Changing a nanobody against a CinA family protein

The target is a CinA family protein from Proteocatella: MENANIKIVEMLKKRGMTLAIAESLTGGLVSSAICGVPGASEVLLEGVVSYTDESKITRLGVRRETLEIHTSVSSQTAAEMAEGVRKNLGADIGISTTGVAGPGEADENGNPRGLVYVGLSSGNETSVSRHMFDGTRNAIREQAKDICLERLYEILYEKERKNND

The starting nanobody, numbered sequentially along its chain, is: QVQLQESGGGLVQAGGSLRLSCAVSGSNFSTAILGWYRQAPGKQREFVASINSGGRTYYRDSVKGRFTISRDNAKNTVYLQMNSLKPEDTAVYYCNAMFQSRRNPNIEYSYWGQGTQVTVSS

The two are predicted to dock like this:
């Protein structure tokens, strides 16, 4: 069982903060990791699997222009996914992931297999990290899930450190 | 912590002008990509204009020729000069600043201001 997911739920509960998750290539792995922790229902407002461009637009408010200019696998799309899922139900934190898991060496827009973006929206800040992973389709999806949890843990840890000053 | 503070919004008659300002603190302003977005009631936030660190500008088609984005690196401030205002320009206008991490170029950060209301009456 992932230790990061337990710590994330505990830190969110302690602060009375809520989380929303938007997933593409991970297909629910991030939401599932959070849901596996007792007490997750107090903090997780929703997990959205937005597997198509139209779903990203209609469910998360990703702009059609962003998808046309930058594709679904881009820092701009990841940022809008995180911001959009956060806004849907008024969560304190929104996290997103989008990327190319394979099996081909690239998607139809030329984005290479293993390219993954993770977006994170909290307060007035949105951050996006870019990653290149190796492995099979499901190995890439698992690595993307792991990095989402690590990024979320890092943000929560930084908030705790600053508040204790 | 990066903070953005918009000002200059208000009520103006159609055909009028306003100048929005956004003061940015807690960052290296000269390296940022700066932008203005707006959100009308019941609509999604939409891009209005941006200016990169080299001074190149980009505009939403519906504001080209009427709006001008500029930056003053000495004052850490980005501006939006809005001329020939129309009722459809009525919205809350948000400042955005985006930075690429120098220590890890794979990470980007962006920050939002609180917004300033612009209301254009017919």
């Amino acid at each position: 069982m992932e230790n990061a997911n337990i710590k994330i739920v505990e830190m969110l509960k302690k602060r009375g903060m809520t989380l929303a998750i938007a997933e593409s290539l991970t297909g629910g792995l991030v939401s599932s990791a959070i849901c596996g922790v007792p007490g997750a229902s107090e903090v997780l407002l929703e997990g959205v699997v937005s597997y198509t461009d139209e779903s990203k637009i209609t469910r998360l408010g990703v702009r059609r222009e962003t998808l046309e200019i930058h594709t679904s696998v881009s820092s701009q799309t990841a940022a809008e996914m995180a911001e959009g899922v956060r806004k849907n139900l008024g969560a304190d934190i929104g996290i997103s992931t989008t990327g190319v898991a394979g099996p081909g060496e690239a998607d139809e827009n030329g984005n290479p297999r293993g390219l993954v973006y993770v977006g994170l929206s909290s307060g007035n800040e949105t951050s996006v990290s870019r990653h290149m992973f190796d492995g099979t389709r499901n190995a890439i999806r698992e690595q993307a899930k792991d990095i989402c949890l690590e990024r979320l843990y890092e943000i929560l840890y930084e908030k705790e450190r600053k508040n204790n000053d | 912590q990066v903070q953005l503070q918009e000002s200059g919004g208000g009520l103006v008659q159609a055909g009028g002008s306003l100048r929005l300002s956004c003061a940015v603190s807690g960052s290296n302003f000269s390296t940022a990509i700066l932008g203005w977005y707006r959100q009308a009631p019941g609509k999604q936030r939409e891009f209005v204009a941006s200016i990169n660190s080299g001074g190149r500008t980009y505009y939403r088609d519906s504001v080209k020729g009427r709006f001008t984005i500029s930056r003053d690196n000495a004052k850490n401030t980005v501006y939006l000069q809005m001329n020939s205002l129309k009722p459809e320009d009525t919205a809350v206008y948000y400042c955005n600043a985006m930075f690429q991490s120098r220590r890890n170029p794979n990470i980007e950060y962006s920050y939002w201001g609180q917004g300033t209301q612009v209301t254009v009456s017919s």

All structures and binding effects here come from computed models of the complex, and none is measured.

What happens if the nanobody's CDR3 takes the changes E108K, Y109D, S110R and Y111E? Predicted binding is far weaker, and the starting design remains the parent sequence. In it, the backbones of E108 and S110 hydrogen-bond to target V128 and T126, pairing CDR3 with a target strand, while Y109 and Y111 rest against target E125. The variant has no reliable binding pose. Acids beside E125 may be repelled, but the four changes cannot be separated.

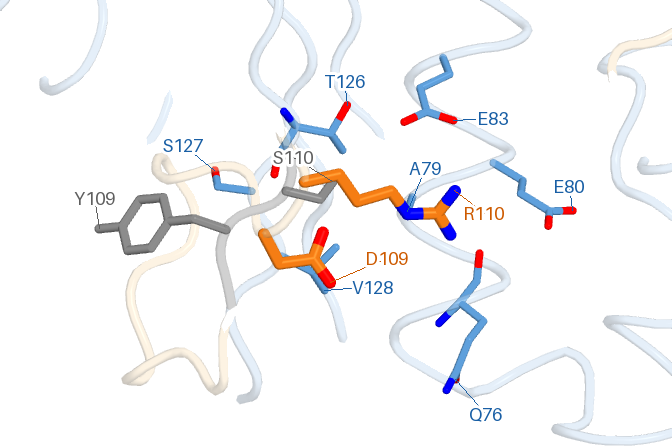
Y109D and S110R laid onto the starting pose near target E83 and T126 to V128, with old side chains gray, new ones orange and target residues blue. Here and below, any dashes link polar atoms that lie close in one sampled model; the text goes by what most predictions agree on, which may be fewer bonds.

How do S30R and S110F fare together? They are predicted to boost binding greatly, and this variant becomes the parent sequence. F110 keeps the backbone bond to target T126 and adds a ring that packs against target S75, A79 and V128, between a helix and the strand. Framework Y37 also gains contact with target R63. Position 30, in CDR1, makes no lasting contact before or after, so the ring's burial is the likelier cause.

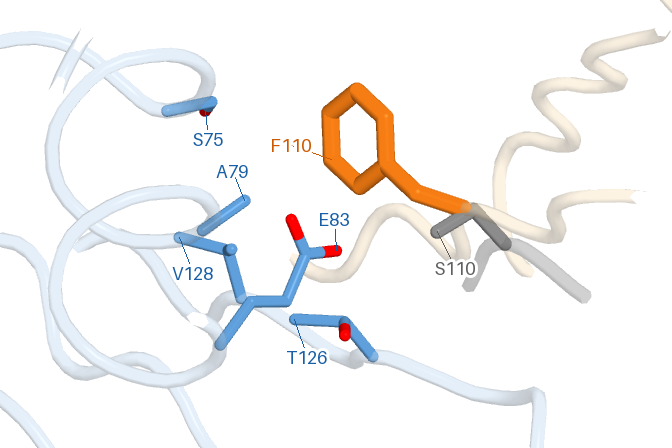
S110F with target S75, A79, E83, T126 and V128.

What about Y109H, F110V and Y111A? Predicted binding is much weaker, so the parent sequence stays. Three large rings give way to smaller side chains, and the model cannot place the nanobody with confidence. Lost packing, from target A79 across to E125, is a plausible reason.

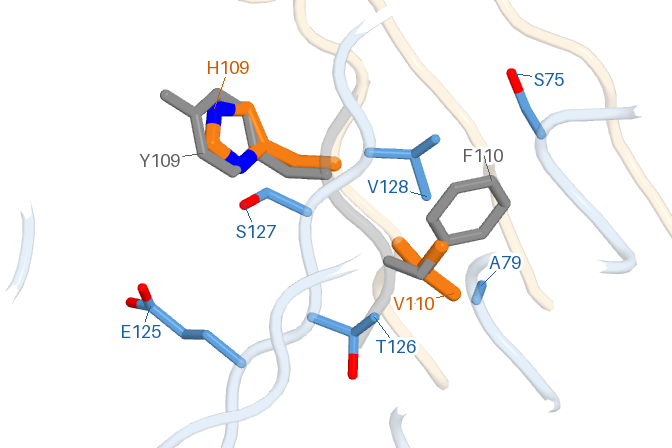
F110V and Y109H with target S75, A79 and E125 to V128.

Where do N106L, E108G, Y109L and Y111Q lead? They are predicted to diminish binding sharply and are dropped. In the parent sequence, N106 lies against target R130, and E108 hydrogen-bonds to target S75. No dependable pose emerges for the variant, perhaps because glycine loosens the paired backbone just as both tyrosine rings disappear.

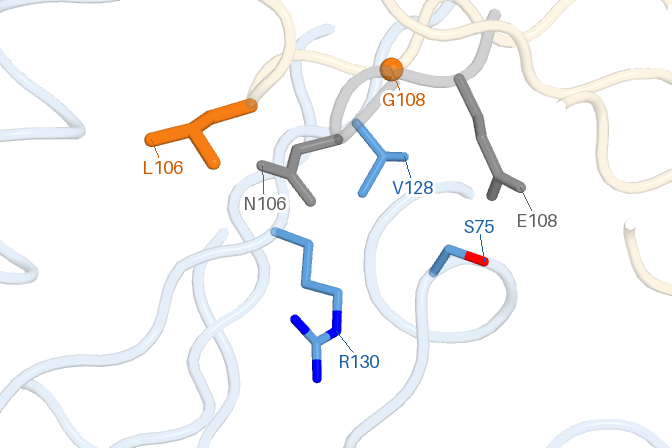
N106L and E108G with target S75, V128 and R130.

Suppose the changes are E108F, F110Q and Y111N: what follows? Predicted binding is again far weaker, and none is kept. F108 packs against target R130 but gives up the bond to S75. Q110 gains a hydrogen bond to target E83 while losing the packing on S75, A79 and V128, and N111 no longer holds the target. The nanobody shifts, bringing its E46 near the like-charged target E65. The new contacts apparently cannot replace the old.

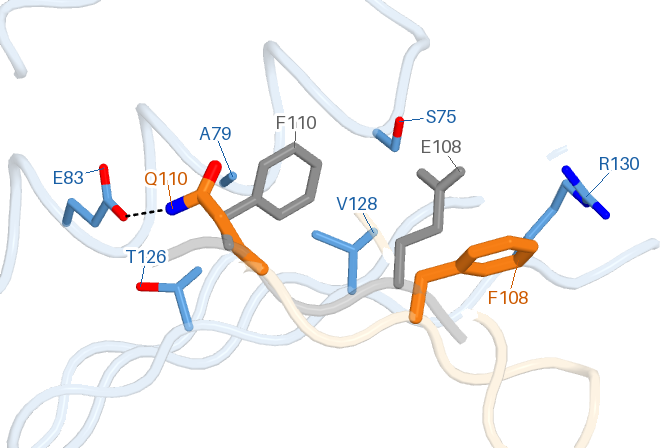
F110Q and E108F with target S75, A79, E83, T126, V128 and R130.

What do N106I, Y109S and F110Y do? They are predicted to diminish binding, leaving the parent sequence in place. Y110 hydrogen-bonds to target S75 and still packs on A79, but no longer on V128. S109 only grazes the strand that tyrosine covered, and I106 keeps the backbone bond to target R130 without the packing. Any of these losses could contribute.

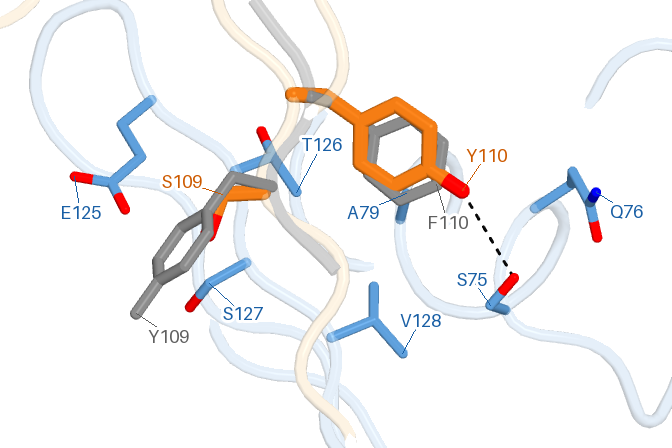
F110Y and Y109S with target S75, A79 and E125 to V128.

How does the pair Y109D and Y111I compare? Predicted binding is far weaker, and the pair is discarded. D109 hardly reaches the strand, while I111 still touches target E125 but cannot hydrogen-bond to it. Framework V2 and Q44 also lose bonds, to target N124 and V62. F110 is unchanged here, so the two tyrosines, singly or jointly, matter in their own right.

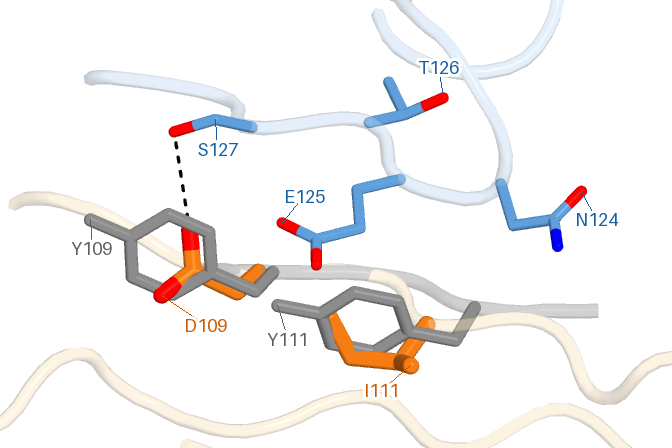
Y111I and Y109D with target N124 to S127.

What comes of I107W with F110L? The combination is predicted to diminish binding greatly and is set aside. In the parent sequence I107 rests on target S129, and F110 lies between helix and strand, but the variant's placement is uncertain. Tryptophan may be too bulky, or leucine a poor substitute for a flat ring.

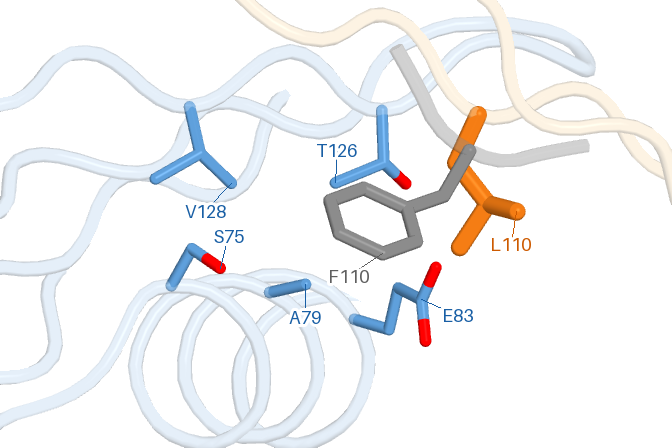
F110L with target S75, A79, E83, T126 and V128.

And N106Y, Y109F and Y111T? Predicted binding is much weaker, so the parent sequence holds. Y106 and F109 reproduce the old contacts, with target R130 and with target E125 and S127. T111, however, scarcely meets target N124 and E125 and loses the hydrogen bond to E125, while nanobody V2 loses its bond to N124. This points toward position 111, where tyrosine offers both reach and a hydroxyl, without isolating it.

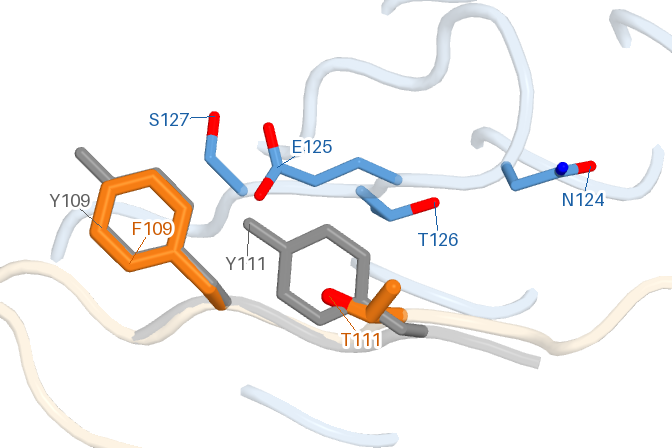
Y109F and Y111T with target N124 to S127.

What is the effect of N28V and T31I in CDR1, with Q100I in CDR3? Predicted binding is stronger, and all three enter the parent sequence. None of these positions steadily touches the target, before or after. Framework W112 gains a further backbone hydrogen bond to target N124, while Y37 leaves target R63. The hydrophobic, branched side chains might settle the loops, but their contacts do not explain the gain.

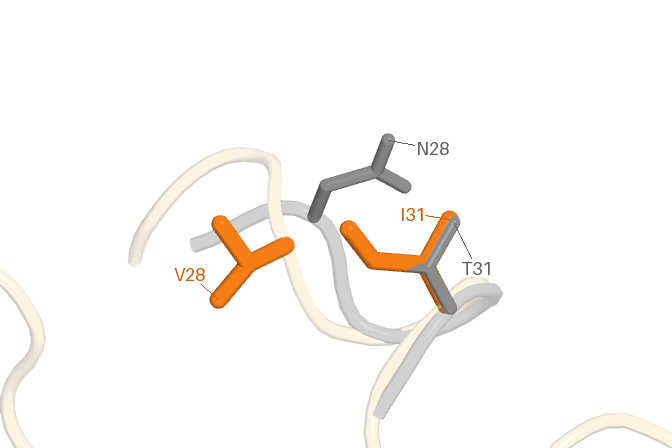
N28V and T31I, with no target residue near enough to draw.

How does this parent sequence respond to N106I and F110R? Predicted binding is weaker, and neither change is kept. Both backbone bonds survive, and nanobody P105 gains packing on target S129 and H131. R110 lies against target Q76 and A79 but lacks the ring's packing on S75, T126 and V128. A flexible, charged side chain probably suits this partly nonpolar spot less well.

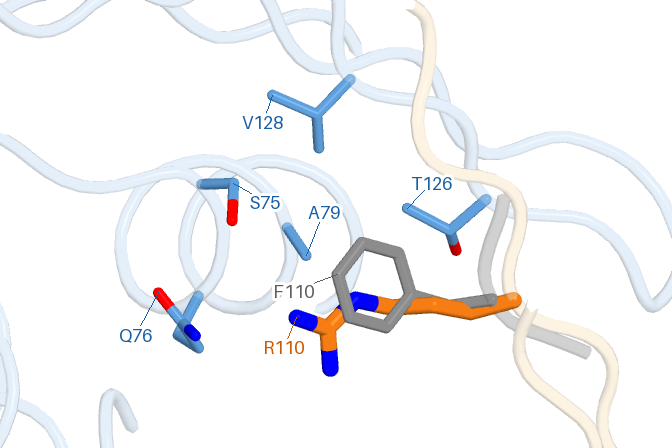
F110R with target S75, Q76, A79, T126 and V128.

What of L34M, Y58K, M98E and R102P, spread over the three CDRs? They are predicted to boost binding, and the variant becomes the parent sequence. None of the old or new residues makes a lasting target contact, so the reason is unclear. Proline could stiffen CDR3, but no single change can take the credit.

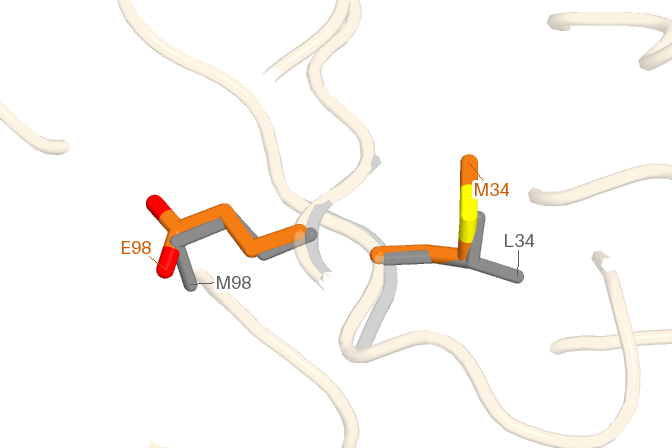
L34M and M98E, with no target residue close enough to show.

What happens with R30S, R56G and N106D? Predicted binding is essentially unchanged, and the parent sequence is retained. D106 adds a salt bridge to target R130 alongside the backbone bond, while positions 30 and 56 stay out of contact. An exposed salt bridge often earns little, since water already satisfies both charges. Undoing S30R at no net cost also supports F110 as the source of that earlier gain.

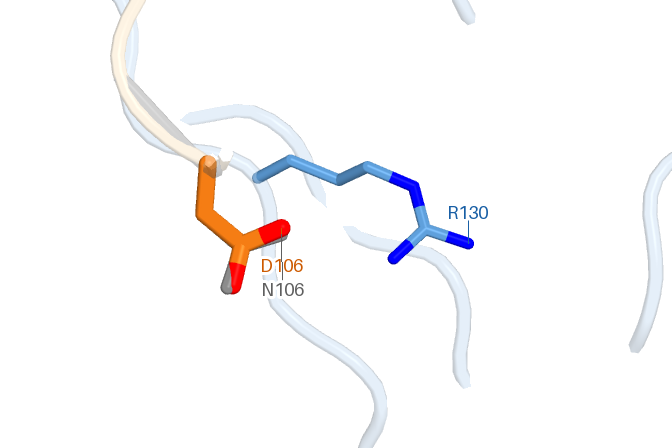
N106D with target R130.

How do I33T, N52T, E98P and S101D turn out? They are predicted to diminish binding and are not carried forward. None of these positions has a steady target contact in either design, which leaves the loss unexplained. One possibility is that proline, lacking a backbone NH, disturbs the base of CDR3.

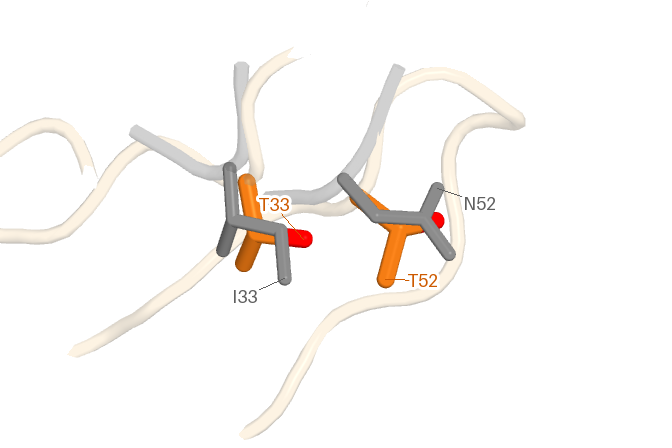
I33T and N52T, with no target residue in drawing range.

What if CDR3 takes N106Y, I107V, E108V and Y111E? Predicted binding is weaker, so the parent sequence stands. The backbone bonds at 106 and 108 persist, and V107 still rests on target S129. But V108 loses the bond to target S75, and E111 puts a negative charge beside target E125, where tyrosine made a hydrogen bond. Nanobody V2 also lets go of target N124. Repulsion and lost bonds probably share the blame.

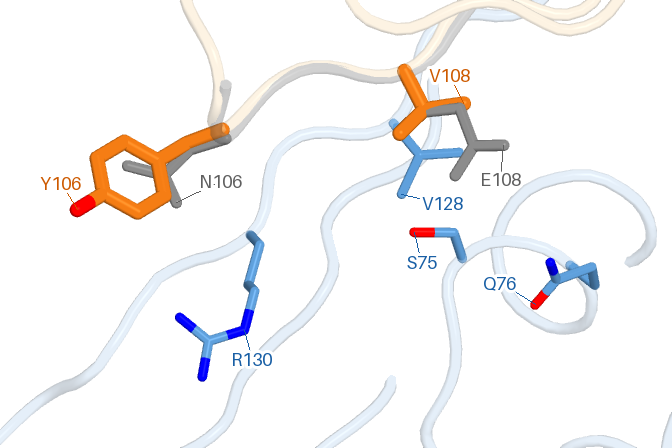
E108V and N106Y with target S75, Q76, V128 and R130.

What do A32S, S53A and S101D bring? Predicted binding is about the same, and the changes are not adopted. These small side chains have no lasting target contact before or after. Since S101D is tolerated here, its companions are the likelier cause of the loss in the variant containing E98P.

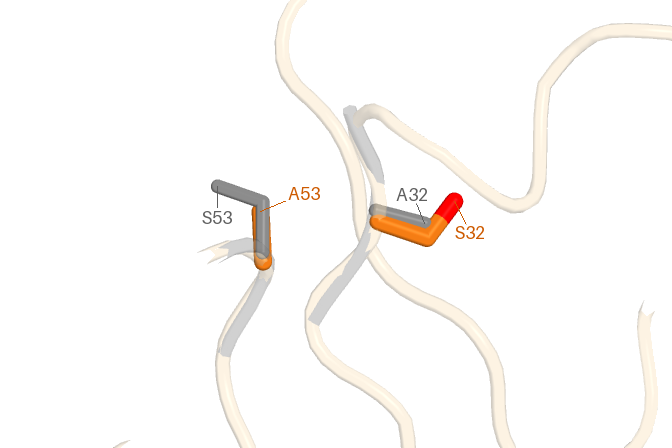
A32S and S53A, with no target residue nearby to draw.

How about N106V, Y109R and Y111W? They are predicted to diminish binding, and the parent sequence remains. V106 packs on target R130, R109 forms a salt bridge with target E125, and W111 keeps a hydrogen bond to E125. Yet the packing on target S127 and N124 disappears, and nanobody F110 loses target S75 and V128. Matching a charge seems not to make up for a looser fit.

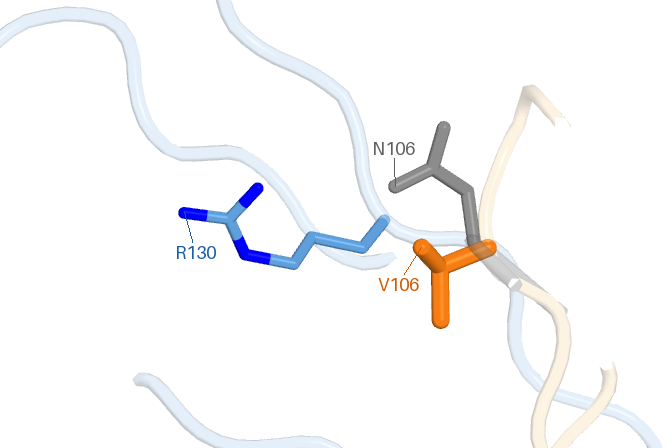
N106V with target R130.

The best design overall, with far stronger predicted binding than the start, carries N28V, S30R, T31I, L34M, Y58K, M98E, Q100I, R102P and S110F: QVQLQESGGGLVQAGGSLRLSCAVSGSVFRIAIMGWYRQAPGKQREFVASINSGGRTKYRDSVKGRFTISRDNAKNTVYLQMNSLKPEDTAVYYCNAEFISPRNPNIEYFYWGQGTQVTVSS

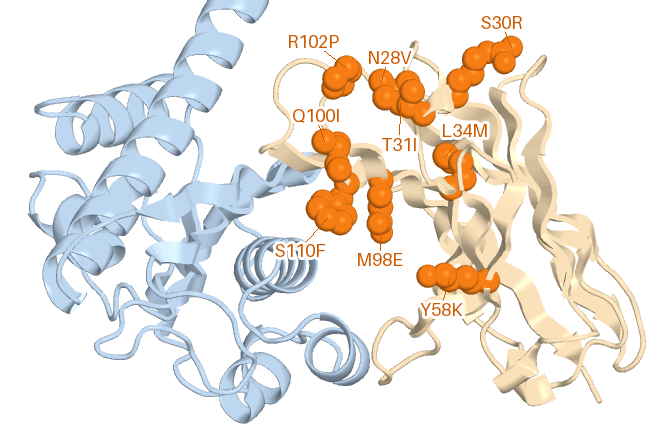
The final complex, with the target pale blue, the nanobody pale orange and side chains that differ from the start as orange spheres.

What, then, does this target want? The predictions favor a binder whose residues 106 to 112 run alongside target N124 to R130, with backbone hydrogen bonds from positions 106, 108, 110 and 112. They favor phenylalanine at 110, packed against target S75, Q76, A79, T126 and V128. They also favor keeping tyrosine at 109, over target E125 and S127, and at 111, where it bonds to E125, along with E108 for its bond to target S75 and I107 against target S129. Position 106 appears to accept asparagine or aspartate. The framework contributes too, with W112 and R45 engaging target E83, Q44 the loop at target G61 to R63, and V2 target N124.

The predictions argue against shrinking the aromatic side chains, placing acids beside target E125, or trading close packing for a new polar contact. Changes away from the interface can move predicted binding either way, and because every variant combines changes, the preference at any one position remains an inference.